The target was a SAM-dependent chlorinase/fluorinase from Bacteroidota.

Target sequence: MSPECTKNITIFDYAKFTKTSSISVPIITLTTDLGTKDYYVGSLKGAILSQSPEATIVDITHEIKPFDMLQASIVMRNTYRDFPKGTIHIIGVNPDVTEESRHLVVSIHEQYFIMPDNGMFSLIFDSVADEVVALTLQQRTEMLSFPTKDIYVTAAAHLARGGSPNVIGKPVKDLAELVMFRAVSEERLIRGMAVYIDHYGNVLTNIDSKLFKQFIKYPNFSIQLRRSEYEIKEISKTYGDVPNGEKLALFGTTGFLEISINRGDASKLLGINQSDIIRIEFYDHPNR

Starting minibinder sequence: MIIEPWRFQYRIGPFYLFRQRYTNPEGVRFIYGLVLLKPDDDLSEDDNIRRADAEFQAIRRAQQ

Co-folded model of the target and the binder:
């Protein structure tokens, strides 16, 4: 019987197993408002490869509208779960260039997020981070502020080599707060808004399922769109729960309420634009 | 702690960003407030900023 019989682990087999389980190719994702027309993204990727030649660079998007931290947060919230453990996300949506602003490395869900300290954390994540550091890296040029290239790439390369965040930053707990994005509620009412329209015309709202669940004591509800003739009285599980062309509401994987039309463009067909009010009224009797 | 008034910073589409600067023993910090308000095309930019500020203040009061 061979010493490498299938059910035993030797020292050599342990080393092979450990080597196999520690995938070493770093993945660095980019989410920016730089666009792809100018040279900025190419320069950014060049800087990444100069410091981490074996990195796999994945473009999430570069078409965030300039300074649109909300759009960046929604994009990241909906994509990071698809990436493997150890992934390093660069969120370079025009970081605030004032000397008083901080740049963060956030360790959460066994991934890293390099981002400005501008309140985006609370829009991307529902839980506390495992660790947050404020980067202490120096900019290379006094005349040009391109923190994504000058600071974030260096931080990403450090992490890609297995470096600890504490080497490149100081631990912090008092992150910038973002107020006002959450839906508000009264005893029988949730007032939220349309915050994102995707490519298919689906309408994402800022009404999260946790807020909705606070009203489960009421047997009935009506989701009222800005125009009173459009309402939805149930939460669907899938788009196919309603006929083609019919409106529906569901909670997506991100936990926010979505307004959709089965095989249709809800934004266009229902006339829902970004910032439109979405109301949910709760009541005791079904004849409302 | 020294807490400064909320000030409008900039607008991107329907997003109006406000910022409050405050100083504690560890340094200067910022709190950000985001108001999503569809601009009224018949009003000036300053008038739309005032509308956004009013909405921001109303939401702040509702969250107290």
């Amino acid at each position: 019987m061979s010493p490498e019989c299938t059910k035993n682990i030797t020292i050599f087999d342990y080393a092979k197993f450990t080597k196999t389980s520690s995938i070493s190719v770093p993945i660095i994702t980019l989410t920016t408002d730089l666009g792809t027309k100018d040279y900025y993204v190419g320069s950014l990727k060049g800087a990444i490869l100069s410091q981490s030649p074996e990195a796999t660079i994945v473009d999430i998007t570069h078409e965030i509208k300039p300074f649109d931290m909300l759009q960046a947060s929604i994009v990241m919230r909906n994509t990071y779960r698809d990436f493997p453990k150890g992934t390093i996300h660069i969120i370079g949506v025009n970081p605030d260039v004032t000397e008083e602003s901080r740049h963060l490395v956030v360790s959460i869900h066994e991934q890293y997020f390099i981002m400005p300290d501008n309140g985006m954390f609370s829009l991307i994540f529902d839980s506390v981070a495992d660790e947050v550091v404020a980067l202490t890296l120096q900019q290379r040029t006094e005349m040009l502020s391109f923190p994504t290239k000058d600071i974030y790439v260096t931080a990403a390369a450090h992490l890609a080599r297995g470096g600890s965040p504490n080497v490149i930053g100081k631990p912090v707990k008092d992150l910038a707060e973002l107020v006002m994005f959450r839906a508000v509620s009264e005893e029988r009412l949730i007032r939220g808004m349309a915050v994102y329209i995707d490519h298919y015309g689906n309408v994402l709202t800022n009404i999260d399922s946790k807020l909705f669940k606070q009203f489960i004591k009421y047997p009935n509800f009506s989701i009222q769109l800005r125009r009173s003739e459009y309402e939805i009285k149930e939460i669907s599980k899938t788009y196919g729960d309603v006929p083609n062309g019919e409106k529906l509401a569901l909670f997506g994987t991100t936990g926010f309420l979505e307004i959709s039309i089965n095989r249709g463009d809800a934004s266009k067909l229902l006339g829902i634009n970004q910032s439109d009010i979405i109301r949910i009224e709760f009541y005791d009797h079904p004849n409302r | 702690m020294i807490i400064e008034p909320w000030r409008f910073q900039y607008r991107i589409g329907p997003f109006y960003l406000f910022r409050q600067r405050y100083t504690n023993p560890e340094g200067v910090r910022f709190i950000y407030g985001l108001v999503l308000l569809k601009p009224d095309d018949d009003l000036s930019e300053d008038d739309n900023i005032r509308r956004a500020d009013a909405e921001f203040q109303a939401i702040r009061r509702a969250q107290q």

All structures and binding effects here were computed, and experiments would be needed to confirm them.

The first mutant changed tyrosine 32 to leucine and leucine 36 to tyrosine, both in the binder's third strand. The starting design had no reliable placement on the target, so their original contacts were unknown. Computed binding went down. The mutant could not be placed either, leaving the drop unexplained.

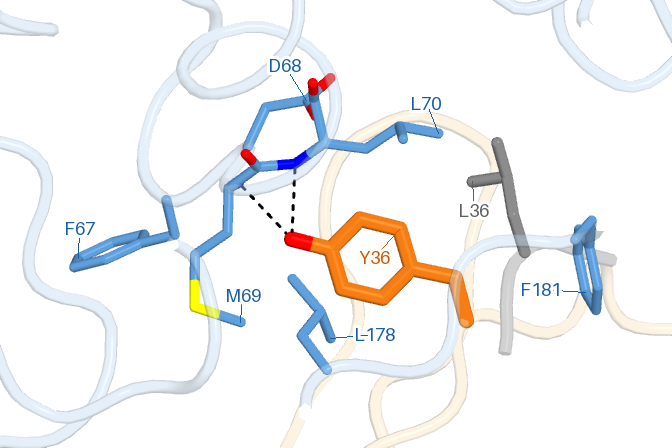
Leucine 36 to tyrosine near target Phe67 and Leu70, with the old binder laid onto the new pose, the old side chain gray, the new one orange and target residues blue. Only one of the repeated predictions is pictured each time, with dashes for its possible hydrogen bonds; the text follows the consensus of the predictions, so the two can differ.

Next came leucine 37 to lysine, at a binder loop position whose partners were likewise unknown. This lowered computed binding relative to the start. The binding mode remained uncertain and offered no structural reason.

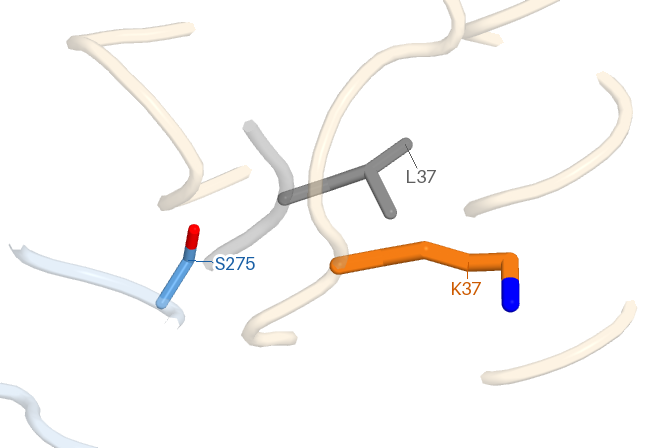
Leucine 37 to lysine, beside target Ser275.

Arginine 19 to methionine, in the binder's second strand, was paired with arginine 60 to alanine, in its helix. Neither arginine had assignable contacts. Computed binding fell. Two positive charges were gone, but without a dependable model their role could not be judged.

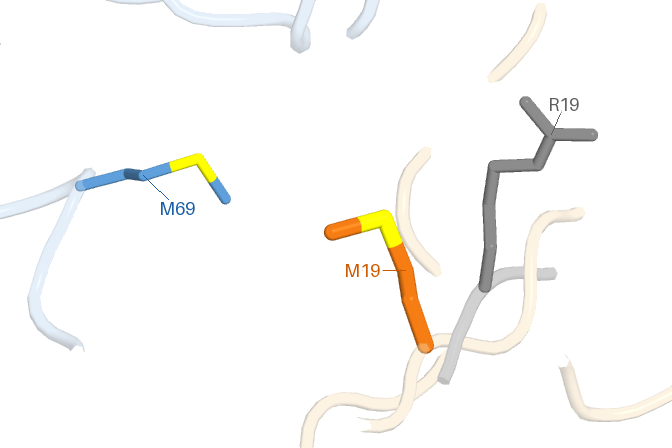
Arginine 19 to methionine near target Met69, with the old binder laid onto the new pose.

Still on the unplaced starting binder, proline 14 to asparagine in a loop was combined with isoleucine 59 to valine in the helix. Computed binding went up, and both changes were carried forward. In the now defined complex, binder Asn14 lay against target Gln274 and hydrogen-bonded to its backbone, while binder Val59 touched target Phe181. Asparagine can donate a hydrogen bond and proline cannot, which may have helped, although neither change was tested alone.

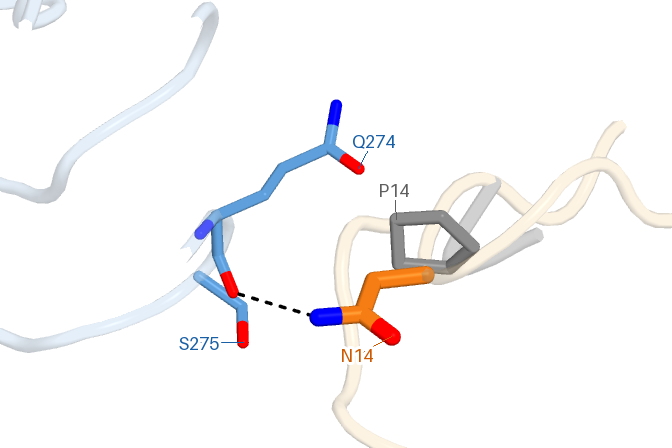
Proline 14 to asparagine, with target Gln274 and Ser275.

The following mutant changed arginine 19 to histidine and, in the third strand, arginine 29 to asparagine. These binder arginines had formed salt bridges with target Asp96 and Asp174, respectively, and Arg29 also lay against the like-charged target Arg102. Compared with the best design so far, computed binding dropped. The binder's placement became uncertain, plausibly because neither replacement offered a dependable positive charge to the aspartates.

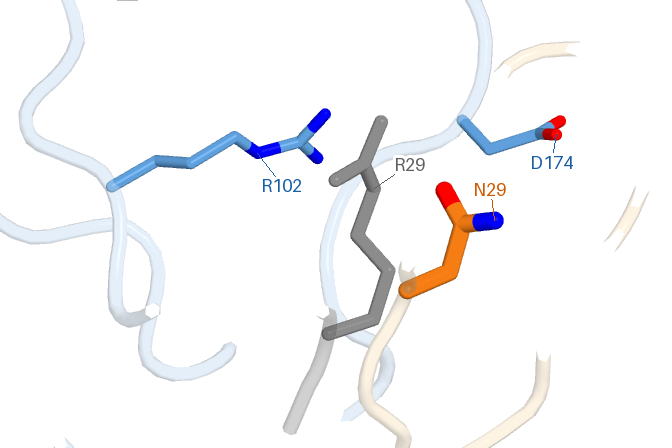
Arginine 29 to asparagine, near target Arg102 and Asp174.

Isoleucine 12 to leucine, in the binder's first strand, came with leucine 36 to histidine. Ile12 had rested on target Phe67 and Asp68, and Leu36 on target Met193, Val195, Gln274 and Ser275. Computed binding went down sharply, and no clear binding mode survived. Polar histidine probably suited the partly hydrophobic patch poorly, though the altered branching at position 12 could also have mattered.

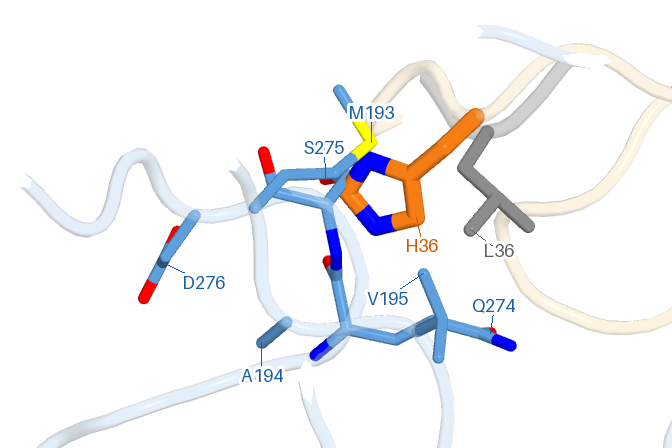
Leucine 36 to histidine near target Met193, Val195 and Gln274, with the mutant laid onto the earlier pose.

Another pair was asparagine 14 to isoleucine and tyrosine 32 to arginine. Binder Asn14 had bonded to the backbone of target Gln274. Binder Tyr32 had contacted target Asn118 and Ala176 while pairing backbone to backbone with target Glu177 and Val179. Computed binding declined. The complex could not be modelled with confidence, perhaps reflecting the loss of a hydrogen-bonding amide, an aromatic ring, or both.

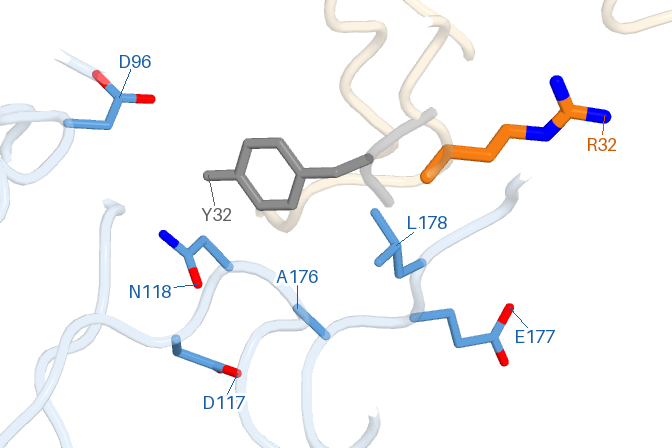
Tyrosine 32 to arginine near target Asn118, Ala176 and Glu177, with the mutant laid onto the earlier pose.

Phenylalanine 15 to asparagine altered a second-strand binder residue that only grazed target Asp68, Met69 and Gln274. Computed binding rose greatly, and the change was kept. Asn15 itself made only slight contact with target Asp68, Leu70 and Gln274, but binder Leu36 now reached target Leu70. Removing a bulky, little-used ring may have let the neighboring strand settle against the target.

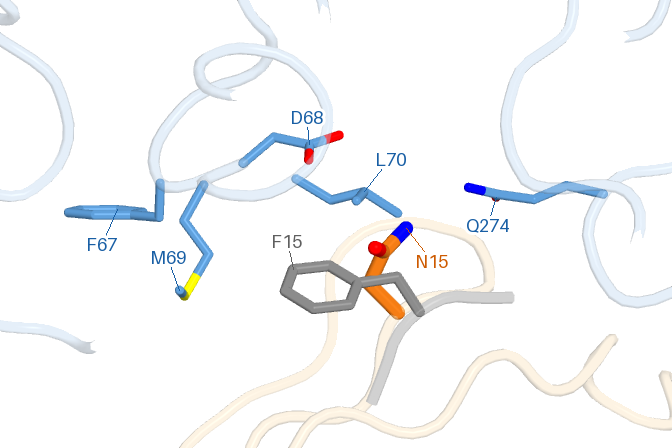
Phenylalanine 15 to asparagine, among target Asp68, Met69, Leu70 and Gln274.

Two neighbors in the binder's third strand were then changed, arginine 29 to methionine and phenylalanine 30 to glutamine. Arg29 had bridged to target Asp174 beside target Arg102, and Phe30 had leaned on target Glu100. The result was a steep fall in computed binding. No trustworthy placement emerged, and the cost could have come from losing the charge, the ring or both.

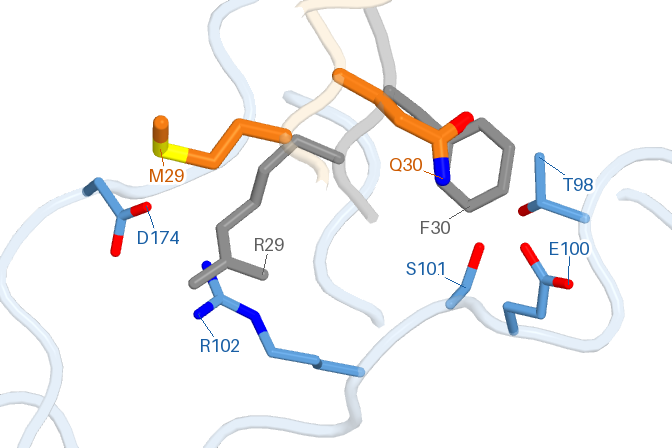
Arginine 29 to methionine and phenylalanine 30 to glutamine, near target Glu100, Arg102 and Asp174.

Asparagine 15 to tyrosine replaced the small binder side chain that brushed target Asp68, Leu70 and Gln274. Computed binding went far down. Yet Tyr15 pressed against target Asp68, Met69 and Leu70, and binder Leu17 gained contact with target Met69. Added contact was therefore no guide to the outcome. Since phenylalanine had also fared much worse than asparagine, this position probably accommodated a large ring poorly.

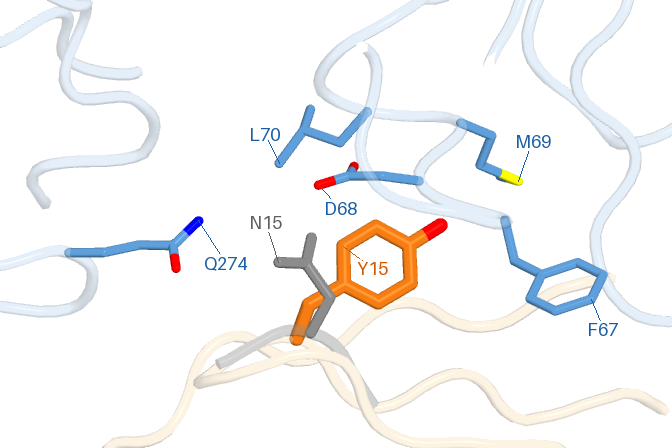
Asparagine 15 to tyrosine, among target Asp68, Met69 and Leu70.

Isoleucine 31 to arginine, in the binder's third strand, was combined with valine 59 to isoleucine. Ile31 had lain against target Glu177, and Val59 against target Phe181. Computed binding increased, making this the best design so far. Arg31 formed a salt bridge with Glu177, while the restored Ile59 kept the contact with Phe181. Giving an acidic residue a positive partner was the likelier explanation, but the two changes were not separated.

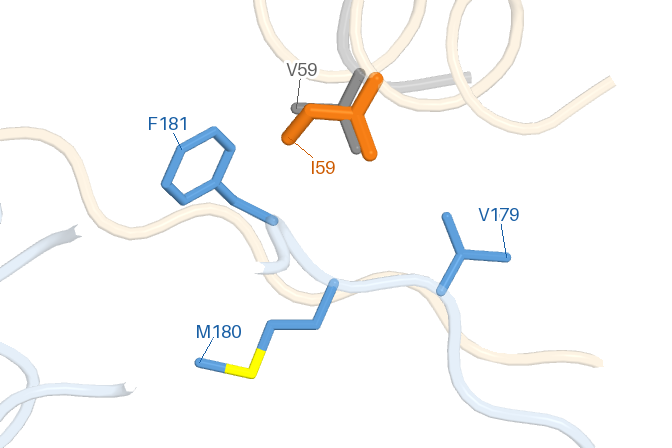
Valine 59 to isoleucine, beside target Val179, Met180 and Phe181.

Arginine 29 to tryptophan was tested alone. The binder's arginine had been paired with target Asp174 while sitting against the positive target Arg102. Computed binding went down. Trp29 still touched Arg102 but could not form the salt bridge. As the asparagine and methionine mutants had also suggested, attraction to Asp174 seemed to outweigh the nearby repulsion.

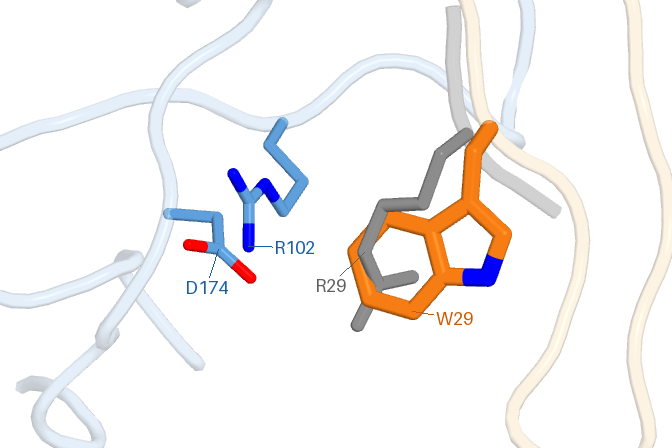
Arginine 29 to tryptophan, with target Arg102 and Asp174.

The next mutant carried asparagine 15 to glycine and, in the helix, phenylalanine 56 to glutamine. In the best design so far, binder Asn15 hydrogen-bonded to target Gln274, and binder Phe56 covered target Val179. A large drop in computed binding followed. Gly15 only skimmed target Gln274 and Ser275, and Gln56 found no consistent partner. The binder shifted, rearranging the contacts of its Ile12 and Asn14 and breaking the bridge from its Arg31 to target Glu177. A more flexible strand or lost hydrophobic support from the helix might have allowed the slip.

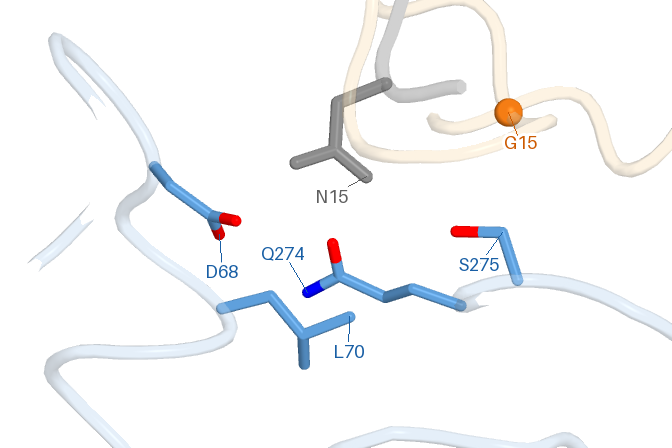
Asparagine 15 to glycine, near target Asp68, Leu70, Gln274 and Ser275.

Lysine 38 to serine, in a binder loop, accompanied isoleucine 59 to phenylalanine. Lys38 had scarcely reached target Asn273 and Ser275, whereas Ile59 sat on target Phe181. Computed binding decreased. Ser38 made backbone and side-chain hydrogen bonds to target Ser275, Phe59 stayed on Phe181, and binder Arg31 added packing against target Glu177. These contacts did not explain the loss.

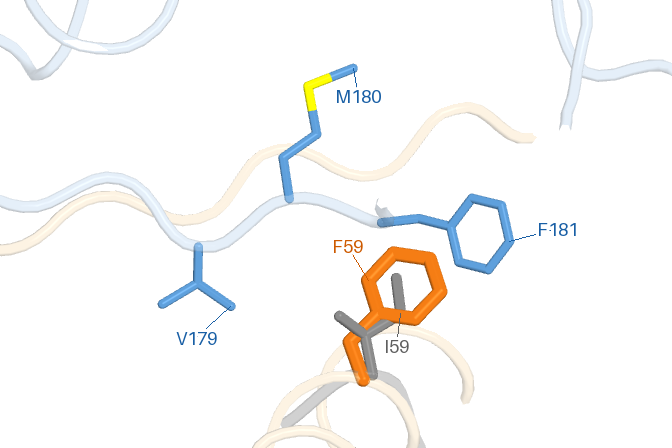
Isoleucine 59 to phenylalanine, beside target Val179, Met180 and Phe181.

Arginine 60 to valine changed a binder helix residue in marginal contact with target Val179. Computed binding stayed about level, and the change was not kept. Val60 was just as peripheral, which probably explained the tolerance. Elsewhere, target Met180 traded contact with binder Leu36 for binder Ile59, and binder Leu17 and Arg31 settled against target Met69 and Glu177, respectively.

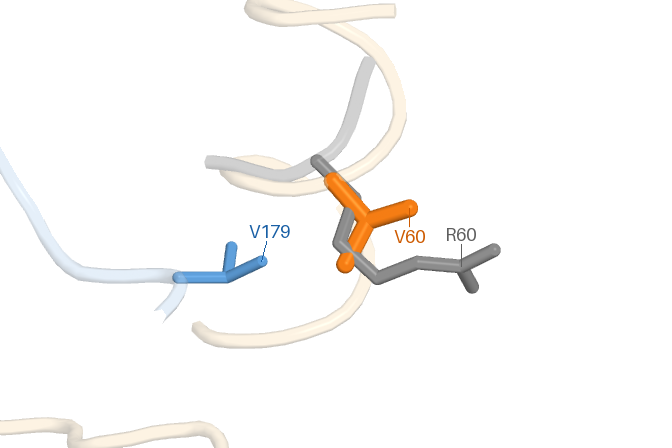
Arginine 60 to valine, near target Val179.

Asparagine 14 to histidine replaced the binder loop residue that bonded to the backbone of target Gln274. Computed binding was essentially unchanged, so asparagine stayed. His14 preserved that bond, lay against Gln274 and added a hydrogen bond to target Ser275. The shared bond may have been what counted, since the extra contacts brought no clear benefit.

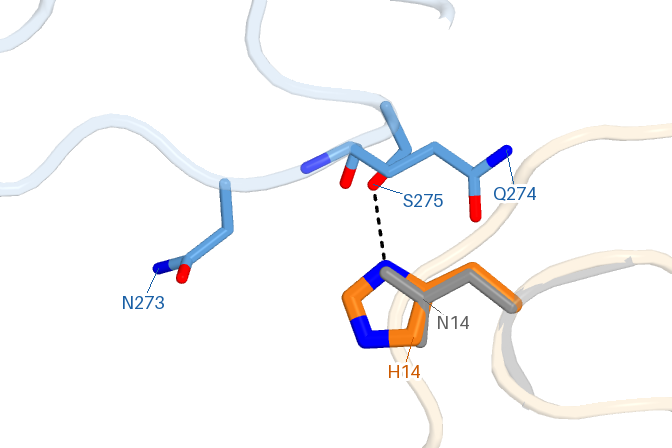
Asparagine 14 to histidine, with target Asn273, Gln274 and Ser275.

The best design overall carried proline 14 to asparagine, phenylalanine 15 to asparagine and isoleucine 31 to arginine, with position 59 back at its original isoleucine. Its computed binding was far above that of the start, and its interface was predicted with confidence.

Final sequence: MIIEPWRFQYRIGNNYLFRQRYTNPEGVRFRYGLVLLKPDDDLSEDDNIRRADAEFQAIRRAQQ

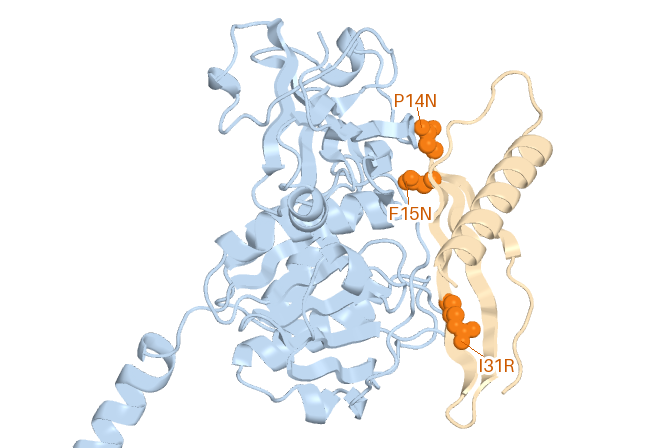
The whole final complex, with the target pale blue, the binder pale orange and side chains that differ from the start as orange spheres.

The predictions favored a binder whose third strand paired with the backbone of target Glu177 and Val179, through binder Tyr32 and Leu34. Hydrophobic side chains surrounded this pairing: binder Leu36 on target Leu70, Met193 and Val195, binder Tyr10 and Ile12 on target Phe67, and binder Phe56 and Ile59 on target Val179 and Phe181. Binder arginines 19, 21, 29 and 31 met target Asp96, Glu100, Asp174 and Glu177, respectively, although only Arg29 was tested alone. Near target Gln274, the predictions favored a hydrogen-bond donor at binder position 14 and a small polar residue, asparagine, at 15.

They disfavored an aromatic ring at binder position 15 and loss of the positive charge at 29. Polar replacements for binder Phe30, Leu36 or Phe56 also looked costly, though that evidence came only from paired changes.